Client: The target is the addiction module toxin RelE from Paenibacillus.

Target sequence: MYKVEIYEDEYGDSELKDWLRELKRRKNHGIKEARIVLNQIHYCIERIKWEGTYVPGQIAKHIVDDIWELRPDKYRVMFFQVKEGRFILLNHFRKETQKTPPKQIRKAIQLRDDWNKRNH

Starting minibinder: QNFTDEQVDAAIARVKLFFAQLEALHKYAERTGTEHTKEIIEARHALADGIADLMKKFIGDDRFQDQLSEVLQ

Folding the sequences together gives this model.
Amino acid sequence: MYKVEIYEDEYGDSELKDWLRELKRRKNHGIKEARIVLNQIHYCIERIKWEGTYVPGQIAKHIVDDIWELRPDKYRVMFFQVKEGRFILLNHFRKETQKTPPKQIRKAIQLRDDWNKRNH
Amino acid sequence: QNFTDEQVDAAIARVKLFFAQLEALHKYAERTGTEHTKEIIEARHALADGIADLMKKFIGDDRFQDQLSEVLQ
Repeated sequence: MYKVEIYEDEYGDSELKDWLRELKRRKNHGIKEARIVLNQIHYCIERIKWEGTYVPGQIAKHIVDDIWELRPDKYRVMFFQVKEGRFILLNHFRKETQKTPPKQIRKAIQLRDDWNKRNH
Repeated sequence: QNFTDEQVDAAIARVKLFFAQLEALHKYAERTGTEHTKEIIEARHALADGIADLMKKFIGDDRFQDQLSEVLQ
């Protein structure tokens, strides 16, 4: 079974973790959309834990190099595979267009490179 | 959509069963070294798609979403 981790910078901060905490806060205050999105995120993570990247395109898609996007509901979560059996979740964005915005790809690459530098 | 309590309970029970089946399939495939065979890959996809179908059918049901949160966490 694959392991899934969330990127943190050198100070232990993570935009993605902050967003997940905010979704959980909104869910706990009864916001229905936040609960649905969290369930979709957890389900997509479960799929890649069991199947890696051998999943339907509605779950995850390859973008460039080792960068992939997870596709929970109307959101996208960028990730990459570190050596066998590990995925690192990077950044998120809300889907506004059919193609992944170049700025989001550049951010994912920056976070992946930072992760690789510090986990040499 | 208006689902009865019984329909929601049955759907969640089926989701739990699909996850239990996925876990059993994983343990079998790991023990036998068959994780990459076509049969295991296809069986895993079918089980996972069964969960996805239920999540899509019951997406608007608050009871289902609440119980699903507990299963996934």

Consultant: All structures and binding changes here are computed predictions, not lab measurements.

Client: Is the binder mutant with F19→D, A48→Q and L68→A stronger, weaker or unchanged?

Consultant: Far weaker, by prediction. In the starting design, A48 lies against the target's Y43 and R47, L68 rests on its N39, and F19 has no steady contact. The mutant cannot be placed reliably on the target. Losing two large hydrophobic side chains may disturb the fold or the interface, but no single edit can be blamed. The start remains our reference.

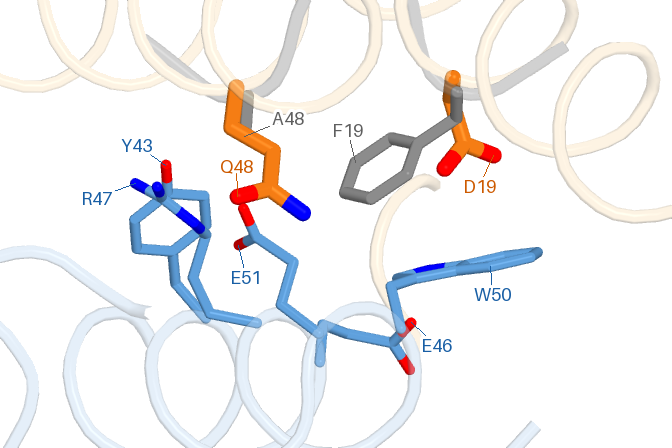
A48→Q and F19→D laid onto the starting pose, with old side chains gray, new ones orange, and target Y43, E46, R47, W50 and E51 blue. Each close-up shows one of several predicted models, with close polar atoms joined by dashes; only those that persist from model to model count as bonds in the text.

Client: Can I order A48→R, I59→V and S69→Y together without losing binding?

Consultant: No, predicted binding drops. R48 reaches the target's W50 and pairs with its E51, but brings positive charge near its R47, which loses a salt bridge to binder D49. V59 only grazes target I36, while Y69 spreads onto target K27, L38 and H42. Repulsion may contribute, though the edits aren't separated.

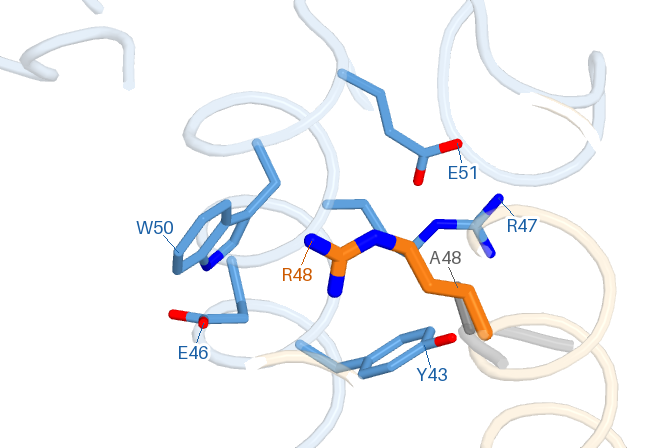
A48→R beside target Y43, E46, R47, W50 and E51.

Client: Would you keep L68→S or drop it?

Consultant: Drop it; modelled binding suffers. This leucine in the third helix packs against the target's N39, whereas serine hydrogen-bonds to it. The new bond apparently cannot replace leucine's nonpolar bulk.

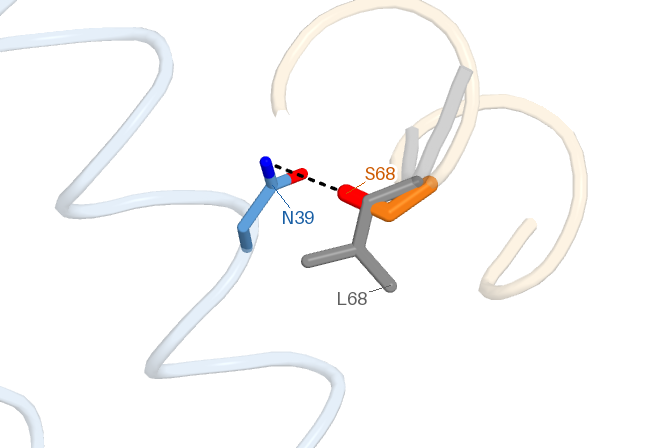
L68→S beside target N39.

Client: How would you sort E30→V, I59→R and D66→K: stronger, weaker or no change?

Consultant: A stronger binder in the prediction, so this becomes the reference. In the loop, R59 keeps the contact with target I36 and adds a salt bridge to target D73. K66 lies against target R35, giving up aspartate's salt bridge, and position 30 has no steady contact before or after. Binder H45 and S69 also gain hydrogen bonds. The credit belongs to the edits as a set.

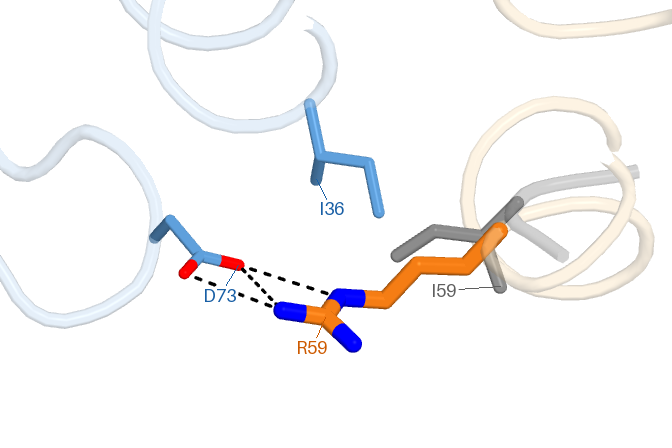
I59→R with target I36 and D73.

Client: Is K66→Y safe to order?

Consultant: Yes, binding is expected to hold steady. Tyrosine leans on the target's R35 as lysine does, suggesting that positive charge isn't needed here. The reference keeps K66.

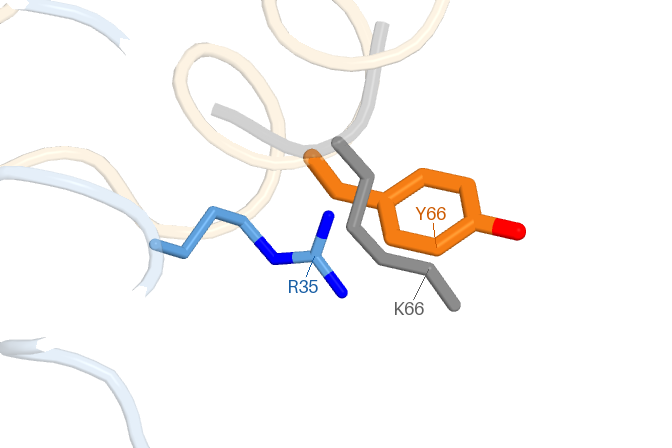
K66→Y next to target R35.

Client: Keep or drop L72→M?

Consultant: Either way; predicted binding hardly shifts. Near the binder's end, methionine retains leucine's contacts with target N39 and H42, adding packing on Y43 and a backbone hydrogen bond with H42. These bring no evident benefit, so L72 stays.

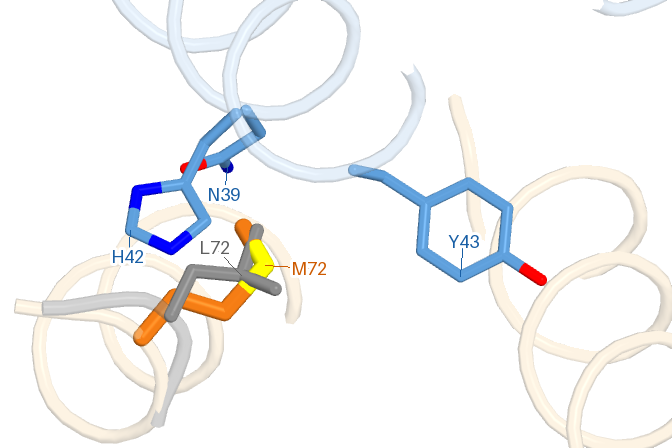
L72→M with target N39, H42 and Y43.

Client: Which bin does H45→E fall in: stronger, weaker or no change?

Consultant: No change is predicted. On the second helix, histidine hydrogen-bonds to the target's E51 and Y54 backbone, while glutamate makes no lasting contact. Those bonds seem dispensable, or are offset by binder F19 settling against target Y43. H45 stays.

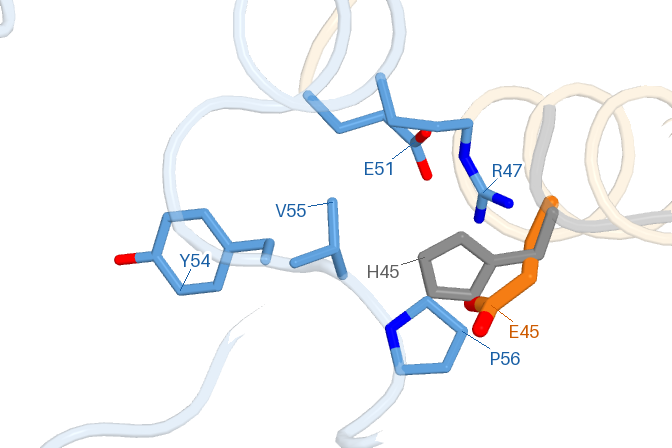
H45→E near target R47, E51, Y54, V55 and P56.

Client: Can I order R59→L without worrying?

Consultant: Yes, modelled binding holds. Leucine only brushes the target's I36 and Q40 and loses the salt bridge to its D73. That argues against crediting this bridge alone for the earlier gain. The reference retains R59.

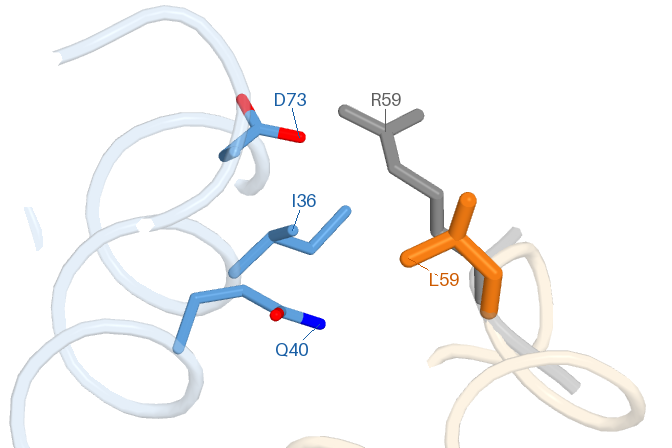
R59→L near target I36, Q40 and D73.

Client: Would you keep the mutant with F19→I, R59→E and L68→I?

Consultant: Drop it; computed binding falls. E59 lets go of the target's I36 and D73, I68 leaves its N39, and I19 barely reaches its M1 and W50. The third helix loses other contacts as the first gains some, suggesting that the binder shifts. Repulsion between E59 and target D73 is one possible cause.

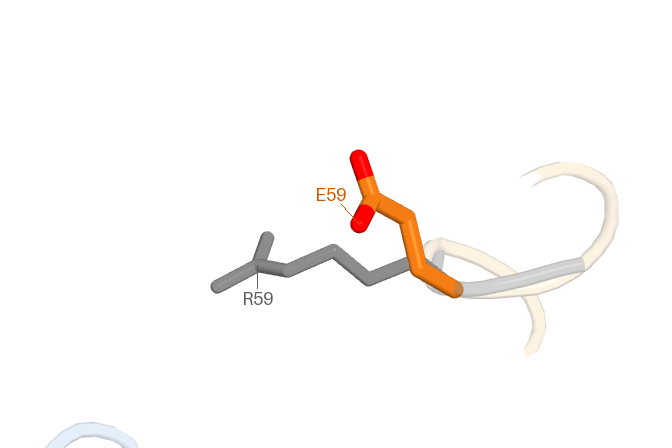
R59→E with the old binder laid onto the new pose and no target residue near enough to draw.

Client: Stronger, weaker or unchanged with F19→L, R59→K and L68→K?

Consultant: Predicted to be far weaker. No dependable pose emerges, so there are no new contacts to explain it. Putting a charge where L68 packs on target N39 may be costly, in line with the serine result, but the other edits could matter too.

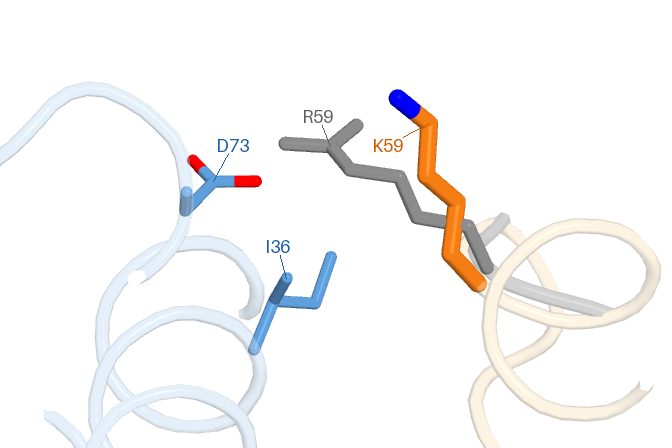
R59→K laid onto the reference pose near target I36 and D73.

Client: Could I order H26→F and still keep binding?

Consultant: Yes, it is expected to stay level. In the first helix, histidine just skims the target's M1, whereas phenylalanine packs on both M1 and W50. Meanwhile, target Y43 trades contact with binder A52 for L72. With no net gain, H26 stays.

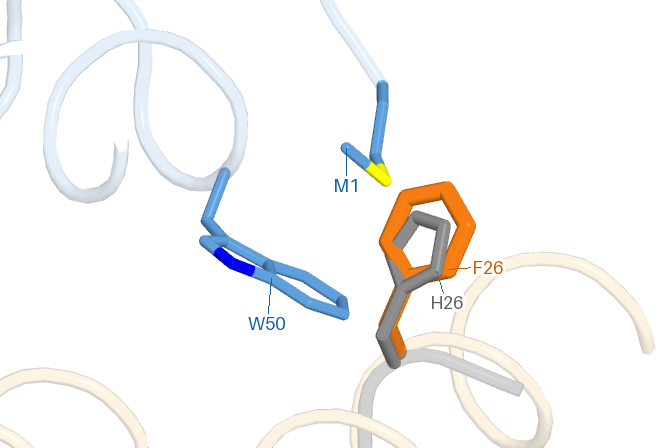
H26→F beside target M1 and W50.

Client: Is A52→G one to keep or drop?

Consultant: Keep it; predicted binding improves greatly, making this the reference. Alanine on the second helix packs against the target's Y43. Glycine instead makes a backbone hydrogen bond with that tyrosine, and binder M55 gains contact with target N39. Removing the methyl group probably lets the helix sit closer, outweighing hydrogen bonds lost at binder H45 and S69.

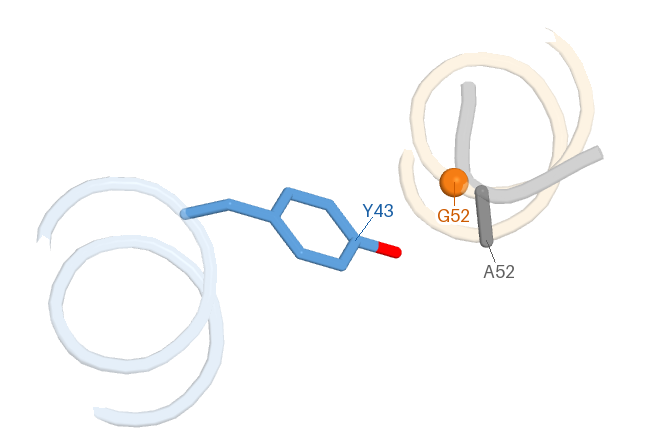
A52→G beside target Y43.

Client: Where do R44→W, H45→N and K66→Q land: stronger, weaker or no change?

Consultant: Weaker, as modelled. W44 still touches the target's E51 but loses arginine's packing and hydrogen bond with its W50. N45 gives up the hydrogen bond to E51, while Q66 stays on target R35. Positions 45 and 66 tolerate other single edits, so I suspect R44→W, though it isn't isolated.

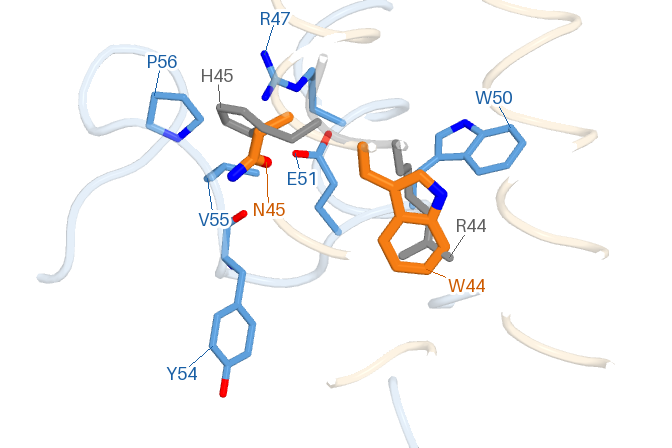
R44→W and H45→N among target R47, W50, E51 and Y54.

Client: Can I order A48→L without risking binding?

Consultant: Yes, binding is predicted to improve. Leucine keeps alanine's backbone hydrogen bond to target Y43 and its contact with R47, and extends to the target's W50 and E51. Binder F19 also meets target E46. Covering the tryptophan with an uncharged, nonpolar side chain plausibly helps. This is now the reference.

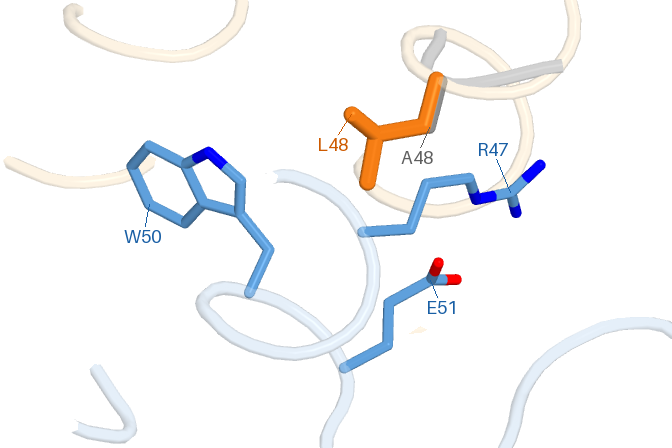
A48→L with target R47, W50 and E51.

Client: And L48→F, keep or drop?

Consultant: Either way; computed binding is about the same. The ring covers the same target residues plus E46, but binder F19 loses that E46 contact and G52 loses its bond to target Y43. The changes seem to cancel, and L48 stays.

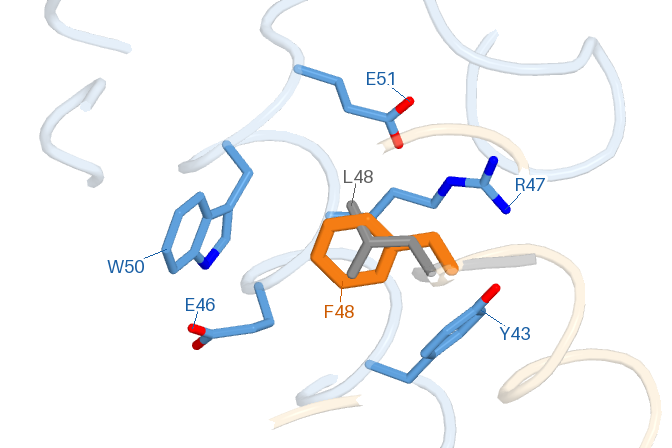
L48→F among target Y43, E46, R47, W50 and E51.

Client: Sort Q65→R, L68→H and S69→N for me: stronger, weaker or no change?

Consultant: Far weaker in the prediction. In the reference, all three positions converge on the target's N39, with Q65 and S69 hydrogen-bonding and L68 packing. The mutant has no trustworthy pose. Disrupting that cluster is a likely cause, though each edit's share is unknown.

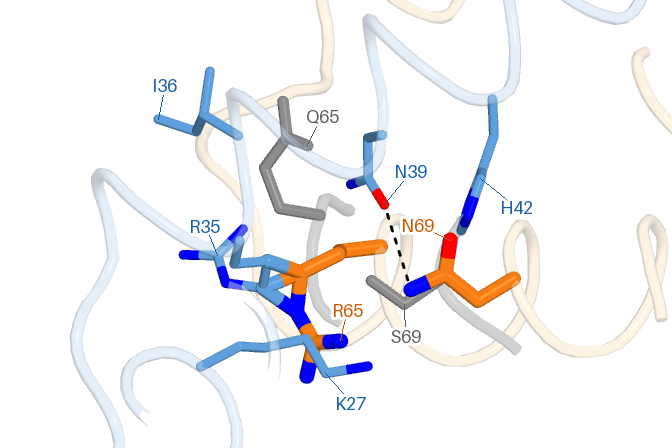
Q65→R and S69→N near target K27, R35, I36, N39 and H42.

Client: Is L48→N safe to order?

Consultant: No, predicted binding drops sharply. Asparagine gains a hydrogen bond to the target's E51 but loses its W50. Binder F19 also leaves target E46, and H45 loses a bond to target R47. Since asparagine is near leucine in size, hydrophobic character appears to matter here.

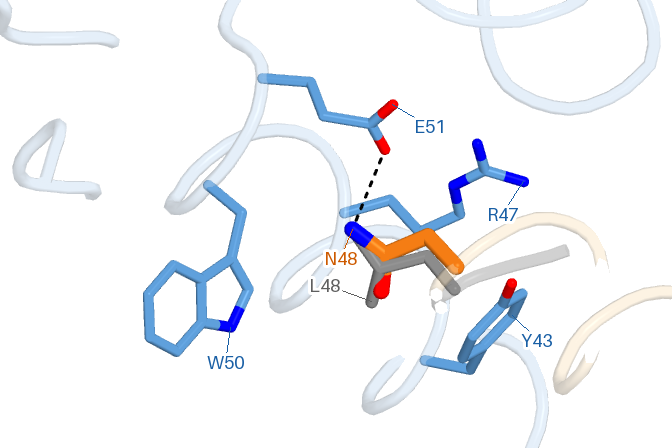
L48→N with target Y43, R47, W50 and E51.

Client: Would you keep S69→D?

Consultant: Either way; modelled binding doesn't really move. Aspartate exchanges serine's hydrogen bond to target N39 for salt bridges with the target's K27 and R35. It looks like an even trade, perhaps because burying charge has a cost. S69 stays.

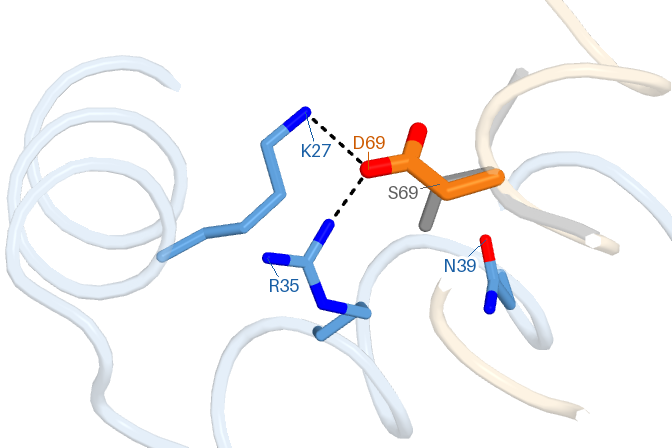
S69→D near target K27, R35 and N39.

Client: Stronger, weaker or no change for H26→L, D49→E and R59→I?

Consultant: No change in predicted binding. L26 keeps the target's W50 and adds its M1, E49 preserves the salt bridge to its R47, and I59 holds its I36 without the bridge to D73. Most contacts survive, which may explain the tolerance. The reference stands.

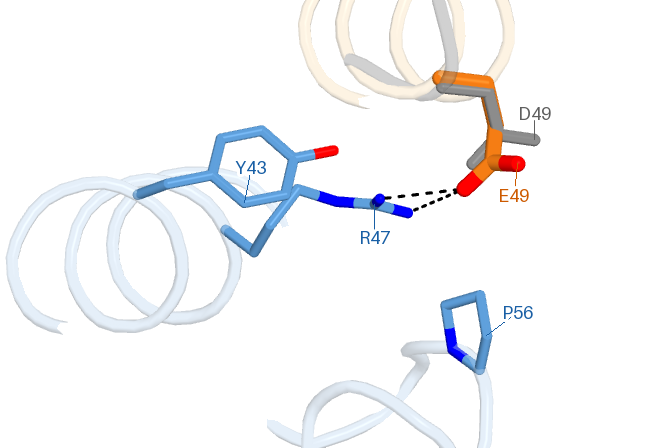
D49→E beside target Y43, R47 and P56.

Client: Which design is best overall?

Consultant: The one carrying E30→V, A48→L, A52→G, I59→R and D66→K. It is predicted to bind far better than the start, with a confidently modelled interface.

Its sequence: QNFTDEQVDAAIARVKLFFAQLEALHKYAVRTGTEHTKEIIEARHALLDGIGDLMKKFRGDDRFQKQLSEVLQ

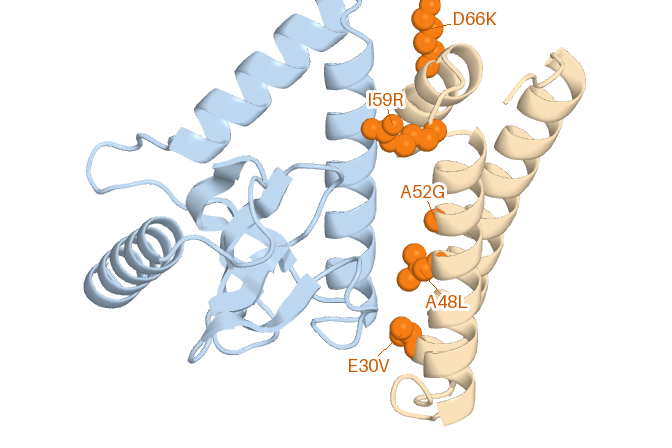
The final complex, with the target pale blue, the binder pale orange and side chains that differ from the start as orange spheres.

Client: What does this target want from a binder?

Consultant: The predictions favor a close fit between the binder's second helix and the target's Y43, R47 and W50. That means glycine at 52, where the backbone meets Y43, and leucine or phenylalanine at 48, reaching W50. Around them, the best design has I51 and M55 on Y43, R44 on W50, and an acidic residue at 49 paired with R47.

On the third helix, they favor leucine at 68 against target N39, flanked in the best design by hydrogen bonds from Q65 and S69. Binder positions 26, 45, 59, 66, 69 and 72 each accept a substitution with little predicted effect, so an extra contact or salt bridge is no guarantee of a gain.

Avoid asparagine at 48, serine at 68, and replacing the whole cluster around target N39. Be wary too of arginine at 48, tryptophan at 44, glutamate at 59 and edits to F19, though the evidence against those comes only from combined edits.